# Side chains at a nanobody interface

The target is a DUF1330 domain-containing protein from Campylobacterales.

Target sequence: MEKYTVVIEGTFNDNKMQSEEFAQYSKRSNANGEAHGGIVKNKFMIEGNLTQSNTPHFVILIEFPSKDAAKKAFSSEEYLSIIYLRDIIFKDVKILLPK

Starting nanobody, numbered sequentially along the chain: QVQLVESGGGLVQAGGSLRLSCAASESILKFLLMGWFRQAPGPEREFVATIGRKGGSTYYRNSVKGRFTISRDNAKNTVYLQMNNMKPEDTAVYYCAAFRRRRKDDGRPTDYWGQGTQVTVSS

Predicted complex (target, then binder):
Amino acid sequence: MEKYTVVIEGTFNDNKMQSEEFAQYSKRSNANGEAHGGIVKNKFMIEGNLTQSNTPHFVILIEFPSKDAAKKAFSSEEYLSIIYLRDIIFKDVKILLPK
Amino acid sequence: QVQLVESGGGLVQAGGSLRLSCAASESILKFLLMGWFRQAPGPEREFVATIGRKGGSTYYRNSVKGRFTISRDNAKNTVYLQMNNMKPEDTAVYYCAAFRRRRKDDGRPTDYWGQGTQVTVSS
């Protein structure tokens, strides 16, 4: 099977990067991703945007053993159980499936 | 259509205990998880504790771990929050919430909230 990378980008709600909600989301989402074979390849905190358009605060690349594994990771019961934390901490978040 | 009704709030002295109840108008087995949240004077509602549908999956805010216990009684469609060794910083309006698993967009909300119950801890 060909490995598959998911692109995650988003922005925080004010003061949520240091919140306990983010700490718990991070811990549980990382454990869930690892349980599905996910490996963080890159994590970028974004300083700026050269085109002056909307700029995310972060971009994360996570490699999975397959596209199916990636889809399962983000639809698992454990992941669904932390979406309420995701909604508290992020103003915007996209989990993108490249071609 | 889902209604959640909190009860058991009130005034308690520091070090004391209260038990909150959240009665649901439907079977709580239908929800992915239920939980308690609180809002002190200030801008933001914060997570306190959640309990999963399958029984043993409980999560707590660090500041309440060891002092608070979330539990569920499926036959009574009720979730409880037992609050022990209470501190003035626990003073807040406590909200019950229920989160359903989204299967298809059917026009129903994905989360449901109670009206809140005031908890005040005096020193």
């Amino acid at each position: 099977m060909e490995k598959y990378t998911v692109v995650i980008e988003g922005t925080f709600n004010d003061n949520k990067m240091q919140s306990e909600e983010f700490a718990q989301y991070s811990k549980r989402s990382n454990a869930n991703g690892e349980a599905h074979g996910g490996i963080v390849k890159n994590k970028f905190m974004i300083e700026g945007n050269l085109t002056q358009s909307n700029t995310p605060h972060f971009v994360i690349l996570i490699e999975f053993p397959s596209k199916d594994a990636a889809k399962k990771a983000f639809s698992s019961e454990e992941y669904l159980s932390i979406i309420y934390l995701r909604d508290i901490i992020f103003k915007d978040v996209k989990i993108l499936l490249p071609k | 259509q889902v209604q959640l009704v909190e009860s058991g709030g009130g005034l308690v002295q520091a070090g004391g205990s209260l038990r909150l109840s959240c009665a649901a108008s439907e079977s709580i087995l239908k929800f992915l998880l239920m939980g308690w949240f609180r809002q002190a004077p200030g801008p933001e509602r914060e997570f306190v504790a959640t309990i999963g549908r399958k029984g043993g999956s409980t999560y707590y805010r660090n500041s309440v771990k060891g002092r608070f216990t979330i539990s569920r009684d499926n036959a009574k469609n009720t979730v409880y929050l037992q609050m022990n060794n209470m501190k003035p910083e626990d003073t807040a309006v406590y909200y019950c919430a229920a989160f359903r698993r989204r299967r298809k967009d059917d026009g129903r909300p994905t989360d449901y909230w109670g009206q809140g119950t005031q908890v005040t801890v005096s020193s």

None of these binders was made or tested, so all structures and binding effects are computed predictions.

## CDR3 and the target's helices

Q: Should I prioritize P109V when choosing which binders to make?

A: Yes, predicted binding rises. In the binder's CDR3 loop, Pro109 has no lasting target contact, whereas valine rests against target Leu80 and Ile83. Covering these hydrophobic helix residues probably helps. Elsewhere, binder Leu33 gains contact with target Ser81, and binder Arg101 hydrogen-bonds to the backbone of target Ser75, while binder Phe47 loses its backbone hydrogen bond to target Glu21. This design becomes the baseline.

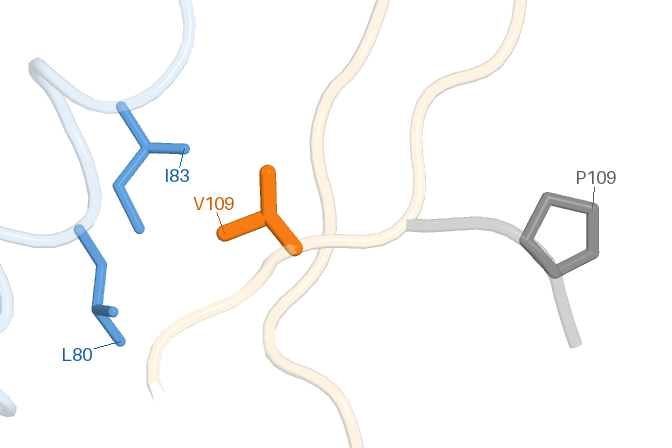
P109V beside target Leu80 and Ile83 (blue), with the old side chain (gray) overlaid on the pose of the new one (orange). Here and below, any dashes link polar atoms that lie close in one sampled model; the discussion ignores those that don't recur across predictions.

Q: Is the F99L/G107R design going to bind the target worse?

A: Yes, it is predicted to be far worse. In CDR3, Leu99 still meets target Tyr84, but without an aromatic ring. Binder Gly107's backbone hydrogen bond to target Arg86 disappears, and the new arginine finds no stable partner. Binder Val109 also loses target Ile83. Either replacement could be responsible.

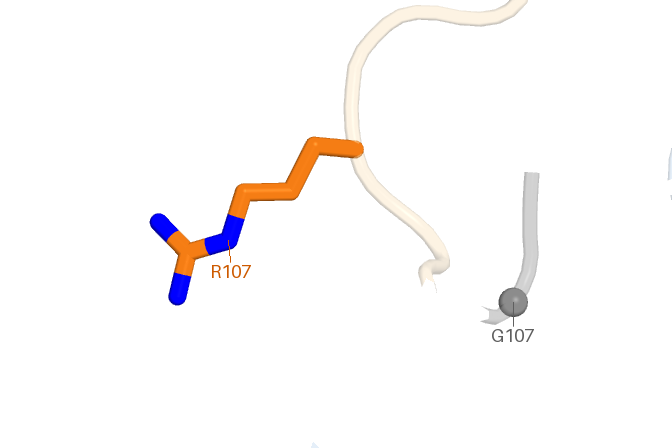
G107R, with the old binder overlaid on the new pose and no target residue near enough to draw.

Q: What happens to binding if we go with D106P/G107F?

A: It improves greatly in the model. Binder position 107 trades its backbone bond to target Arg86 for a ring lying against target Lys71, Phe74 and Ser75. Binder Pro106 grazes target Ser75 and Leu80, where aspartate had no regular contact. Burying the ring is a plausible gain, though proline may also steady the loop. Both replacements join P109V in the baseline.

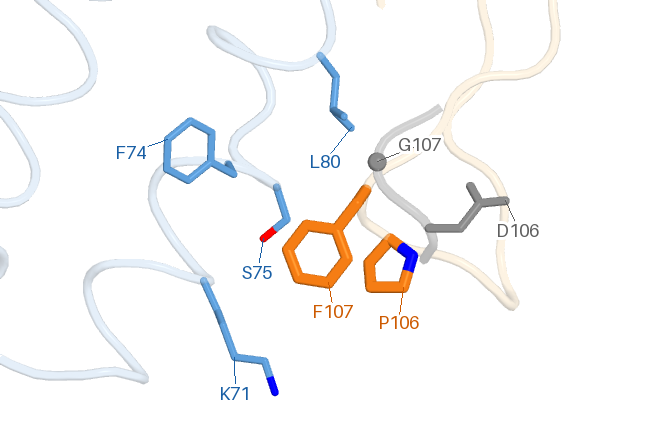
D106P/G107F with target Lys71, Phe74, Ser75 and Leu80.

## Around target Leu80, Ser81 and Tyr84

Q: Should L33Y/Y59F be a priority?

A: No, predicted binding falls. In CDR1, Tyr33 meets target Ser81 and Tyr84 as leucine did, but neighbouring Leu32 loses target Ser81. In CDR2, removing Tyr59's hydroxyl keeps the contact with target Arg28 and drops the one with Gln24. Crowding in CDR1 or the missing hydroxyl could explain the decline.

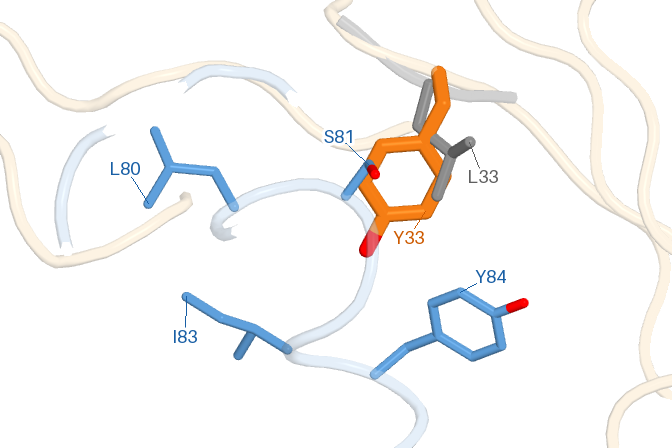
L33Y with target Leu80, Ser81, Ile83 and Tyr84.

Q: Will L32Y bind worse than the baseline?

A: Yes, far worse, according to the prediction. Binder Leu32 fits against target Glu77, Leu80 and Ser81, and tyrosine holds none of these contacts. The ring probably cannot fit where the smaller, branched side chain sits. New hydrogen bonds from binder Thr50 and Asn62 to target Tyr84 and Glu20, respectively, do not compensate.

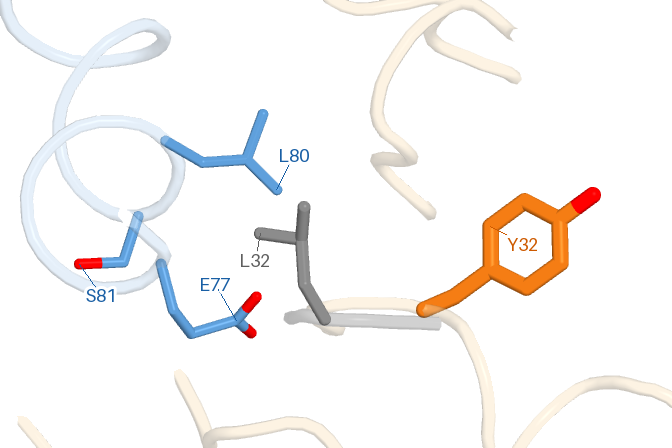
L32Y with target Glu77, Leu80 and Ser81.

Q: What does T50N/V109W do to binding?

A: Modelled binding gets much weaker. In CDR2, Asn50 keeps threonine's contact with target Tyr84 and adds a hydrogen bond to it. Binder Trp109 also reaches that tyrosine while retaining target Leu80 and Ile83. However, framework Phe47 loses target Glu21 and Leu85, so the replacements may shift the binder at the framework's expense.

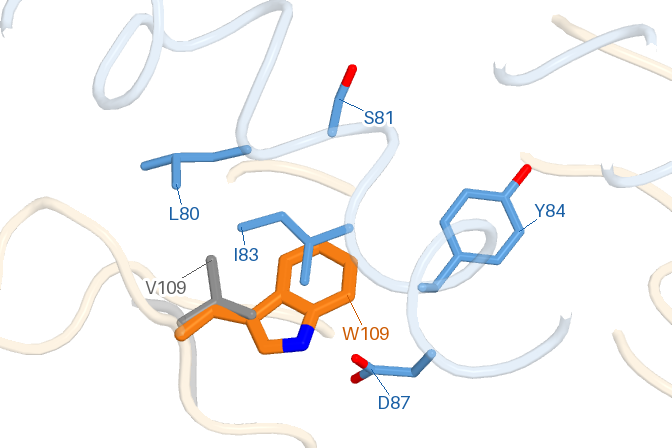
V109W with target Leu80, Ser81, Ile83, Tyr84 and Asp87.

## The loops facing target Lys71 to Tyr84

Q: Should I put P106D/F107R high on the list to make?

A: No, predicted binding drops sharply. Returning binder position 106 to aspartate removes its light touch on target Ser75 and Leu80. Binder Arg107 keeps target Ser75 and hydrogen-bonds to the backbone of Lys71, but loses Phe74. A flexible, charged side chain seems a poor substitute for the ring, although losing proline may matter too.

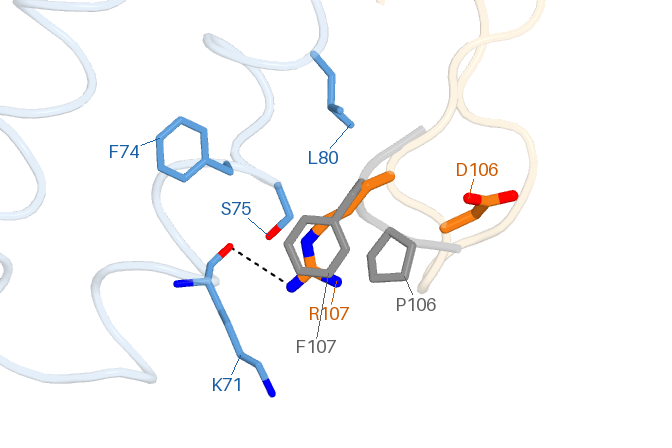
P106D/F107R with target Lys71, Phe74, Ser75 and Leu80.

Q: Is L32F/R101K going to weaken binding?

A: Yes, the computed loss is large. Like tyrosine, phenylalanine at binder position 32 gives up target Glu77, Leu80 and Ser81, again suggesting that a ring fits badly. In CDR3, Lys101 keeps target Leu80 but lacks arginine's hydrogen bond to the Ser75 backbone. Both losses may contribute.

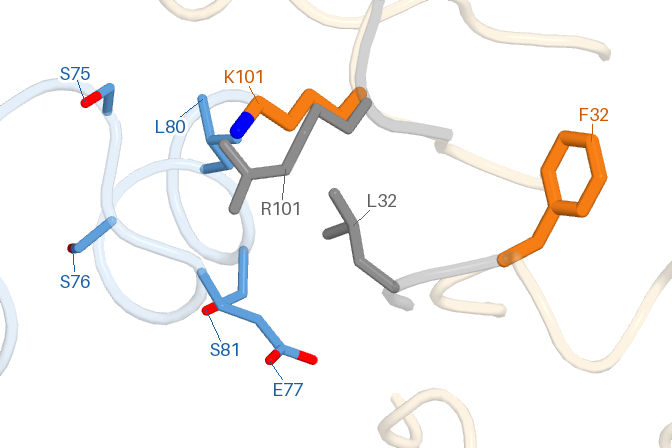
L32F/R101K with target Ser75, Ser76, Glu77, Leu80 and Ser81.

Q: What happens if we choose V109F?

A: Binding is expected to weaken. Binder Phe109 keeps target Ile83 and reaches Tyr84, but leaves Leu80. Together with the tryptophan design, this suggests that compact valine suits the space better than a large aromatic.

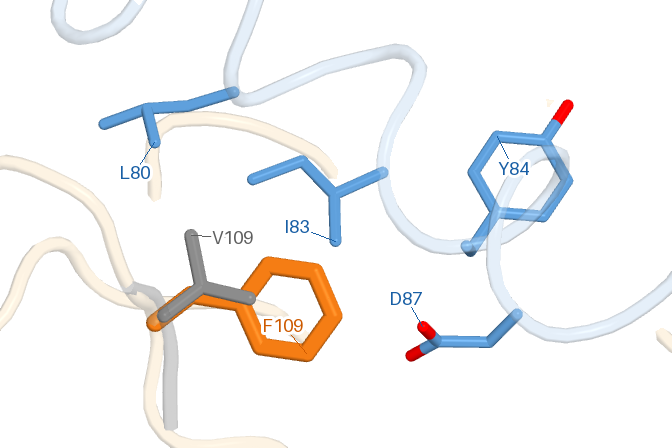
V109F with target Leu80, Ile83, Tyr84 and Asp87.

Q: Does R108S deserve priority?

A: Not particularly, as predicted binding is about the same. In CDR3, Arg108 only brushes target Leu80, and serine brushes Leu80 and Ile83. Neither length nor charge seems important here, and the baseline keeps arginine.

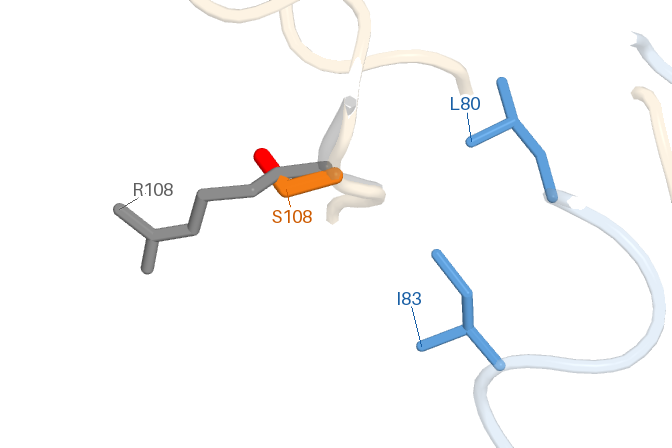
R108S with target Leu80 and Ile83.

Q: Will the T110S design bind worse?

A: No, it is expected to bind about equally. Neither threonine nor serine at this CDR3 position maintains contact with the target, which probably explains why removing a methyl group matters little. The baseline keeps Thr110.

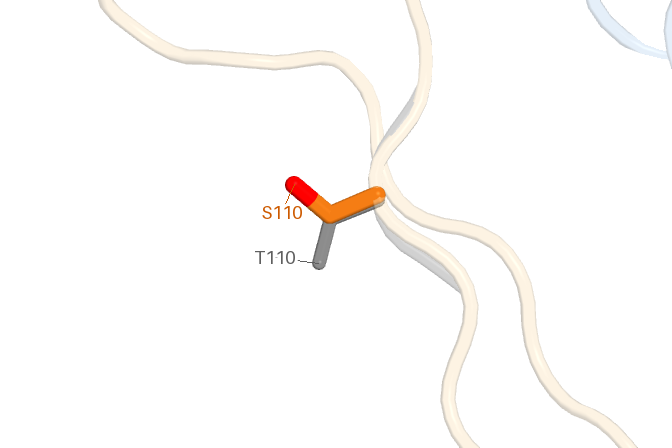
T110S, with no target residue near enough to draw.

## The CDRs around target Glu77 and Tyr84

Q: How does binding respond to L32N/F99Y?

A: It is roughly unchanged in the model. Binder Asn32 only skims target Glu77 and Leu80, losing leucine's closer fit and its contact with Ser81. Binder Tyr99 keeps a ring against target Tyr84. Position 32 may tolerate a small residue better than a bulky one, or Tyr99 may offset a loss. Neither replacement is carried forward.

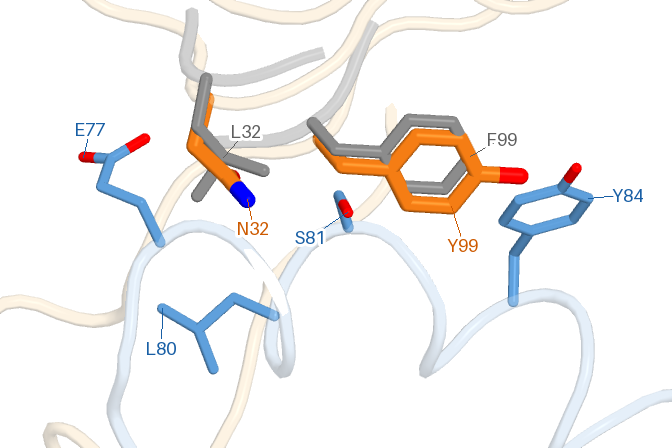
L32N/F99Y with target Glu77, Leu80, Ser81 and Tyr84.

Q: Should I prioritize R53K/R101K?

A: No, computed binding falls. In CDR2, Lys53 preserves the salt bridge to target Glu77. Binder Lys101 adds another to that glutamate and retains target Leu80, but loses the hydrogen bond to the Ser75 backbone. Positive charge alone seems insufficient, and arginine's reach and hydrogen-bonding geometry may matter at 101, though that replacement is not isolated.

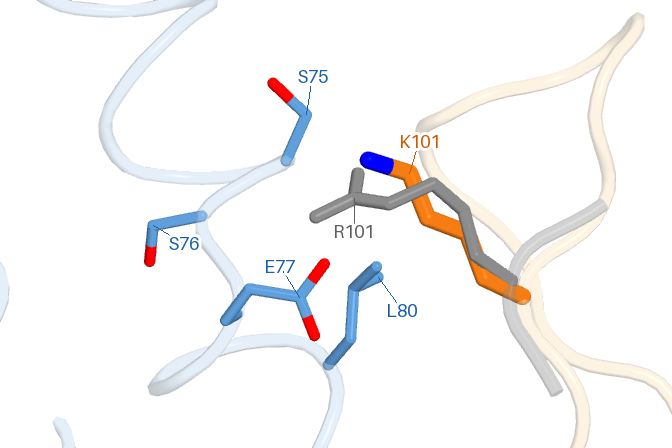
R101K with target Ser75, Ser76, Glu77 and Leu80.

Q: Is L33F/F107S going to bind the target worse?

A: Yes, the prediction is much worse. Binder Ser107 loses the ring's contacts with target Lys71 and Phe74, and only grazes Ser75, Leu80 and Ile83. Binder Phe33 retains target Ser81 and Tyr84, but neighbouring Leu32 loses target Ser81, as in the Tyr33 design. An uncovered patch and a crowded CDR1 are both plausible costs.

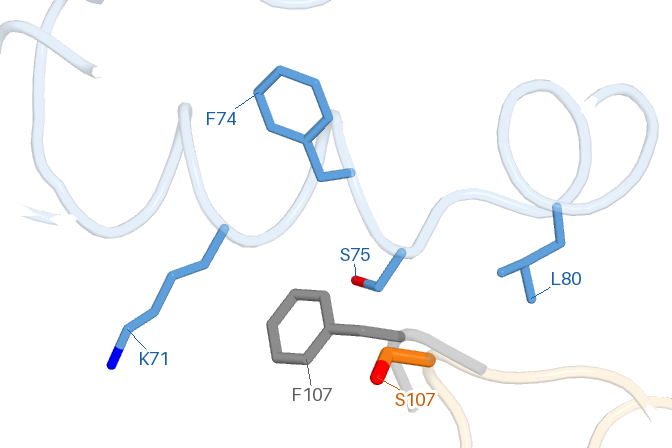
F107S with target Lys71, Phe74, Ser75 and Leu80.

Q: What happens to binding with R53I?

A: Very little, by the prediction. Isoleucine gives up the salt bridge to target Glu77 and finds no other steady partner. Binder Leu32 loses target Ser81, while binder Thr50 gains a hydrogen bond to target Tyr84. The salt bridge appears dispensable, perhaps because water competes for its charges. The baseline keeps Arg53.

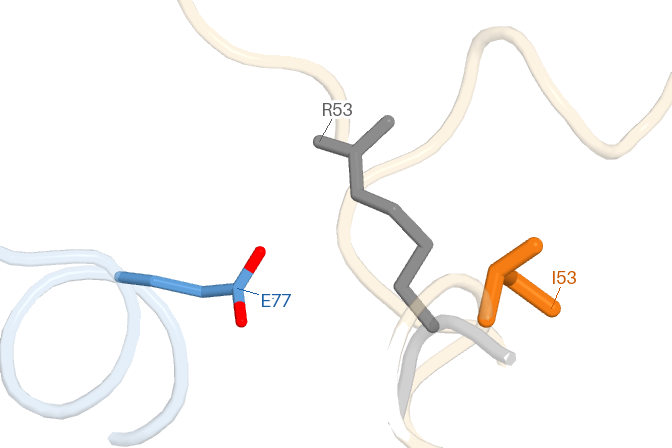
R53I with target Glu77.

## The patches at target Tyr84, Phe74 and Arg28

Q: Is L33D/P106D one to prioritize?

A: No, predicted binding falls steeply. The model cannot place this binder reliably, so there are no trustworthy new contacts to explain the result. In the baseline, Leu33 lies against target Ser81 and Tyr84, and binder Pro106 lightly meets target Ser75 and Leu80. Burying negative charge there could be costly, but that is conjecture.

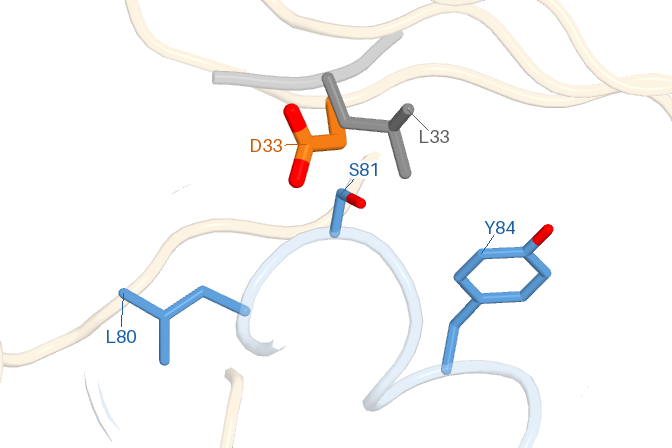
L33D with target Leu80, Ser81 and Tyr84.

Q: Will Y59F/F107L bind worse than the baseline?

A: Yes, modelled binding is far weaker. Binder Leu107 keeps target Ser75 but loses Lys71 and Phe74, suggesting that a hydrophobic side chain also needs breadth to span this patch. Binder Phe59 again keeps target Arg28 and loses Gln24, so the two replacements may share the cost.

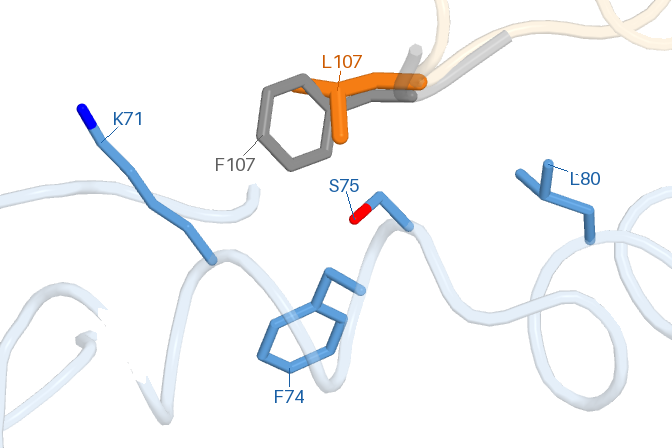
F107L with target Lys71, Phe74, Ser75 and Leu80.

## The whole interface

The best design carries D106P/G107F/P109V. It is predicted to bind far better than the starting nanobody, and its interface is modelled with confidence.

Its sequence: QVQLVESGGGLVQAGGSLRLSCAASESILKFLLMGWFRQAPGPEREFVATIGRKGGSTYYRNSVKGRFTISRDNAKNTVYLQMNNMKPEDTAVYYCAAFRRRRKDPFRVTDYWGQGTQVTVSS

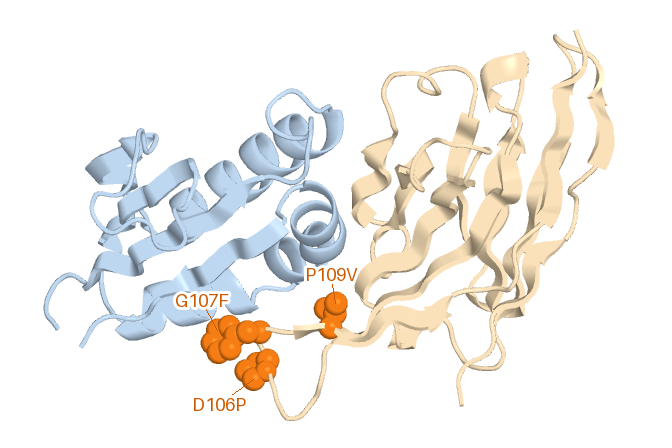
The final complex, with the target pale blue, the binder pale orange and the side chains of D106P/G107F/P109V as orange spheres.

The predictions favor well-sized hydrophobic side chains against the target's helices. In CDR3, that means a compact valine at 109 on target Leu80 and Ile83, and phenylalanine at 107 across target Lys71, Phe74 and Ser75, preceded by proline. Only the valine's benefit is isolated by a single replacement.

They also favor keeping the binder's Leu33, Phe37, Phe47, Thr50 and Phe99 around target Tyr84. Paired replacements suggest retaining binder Arg101 for its bond to the target Ser75 backbone, and binder Tyr59 for its contact with target Gln24. Framework Glu44 forms a salt bridge with target Lys16, and framework Arg61 with target Glu20 and Glu21, but no design probes their value. Binder positions 53, 108 and 110 look more forgiving.

The predictions disfavor aromatic rings at binder positions 32 and 109 and, less certainly, rings or negative charge at 33 and smaller or charged residues at 107. On this surface, an added hydrogen bond or salt bridge appears to count for less than preserving the fit.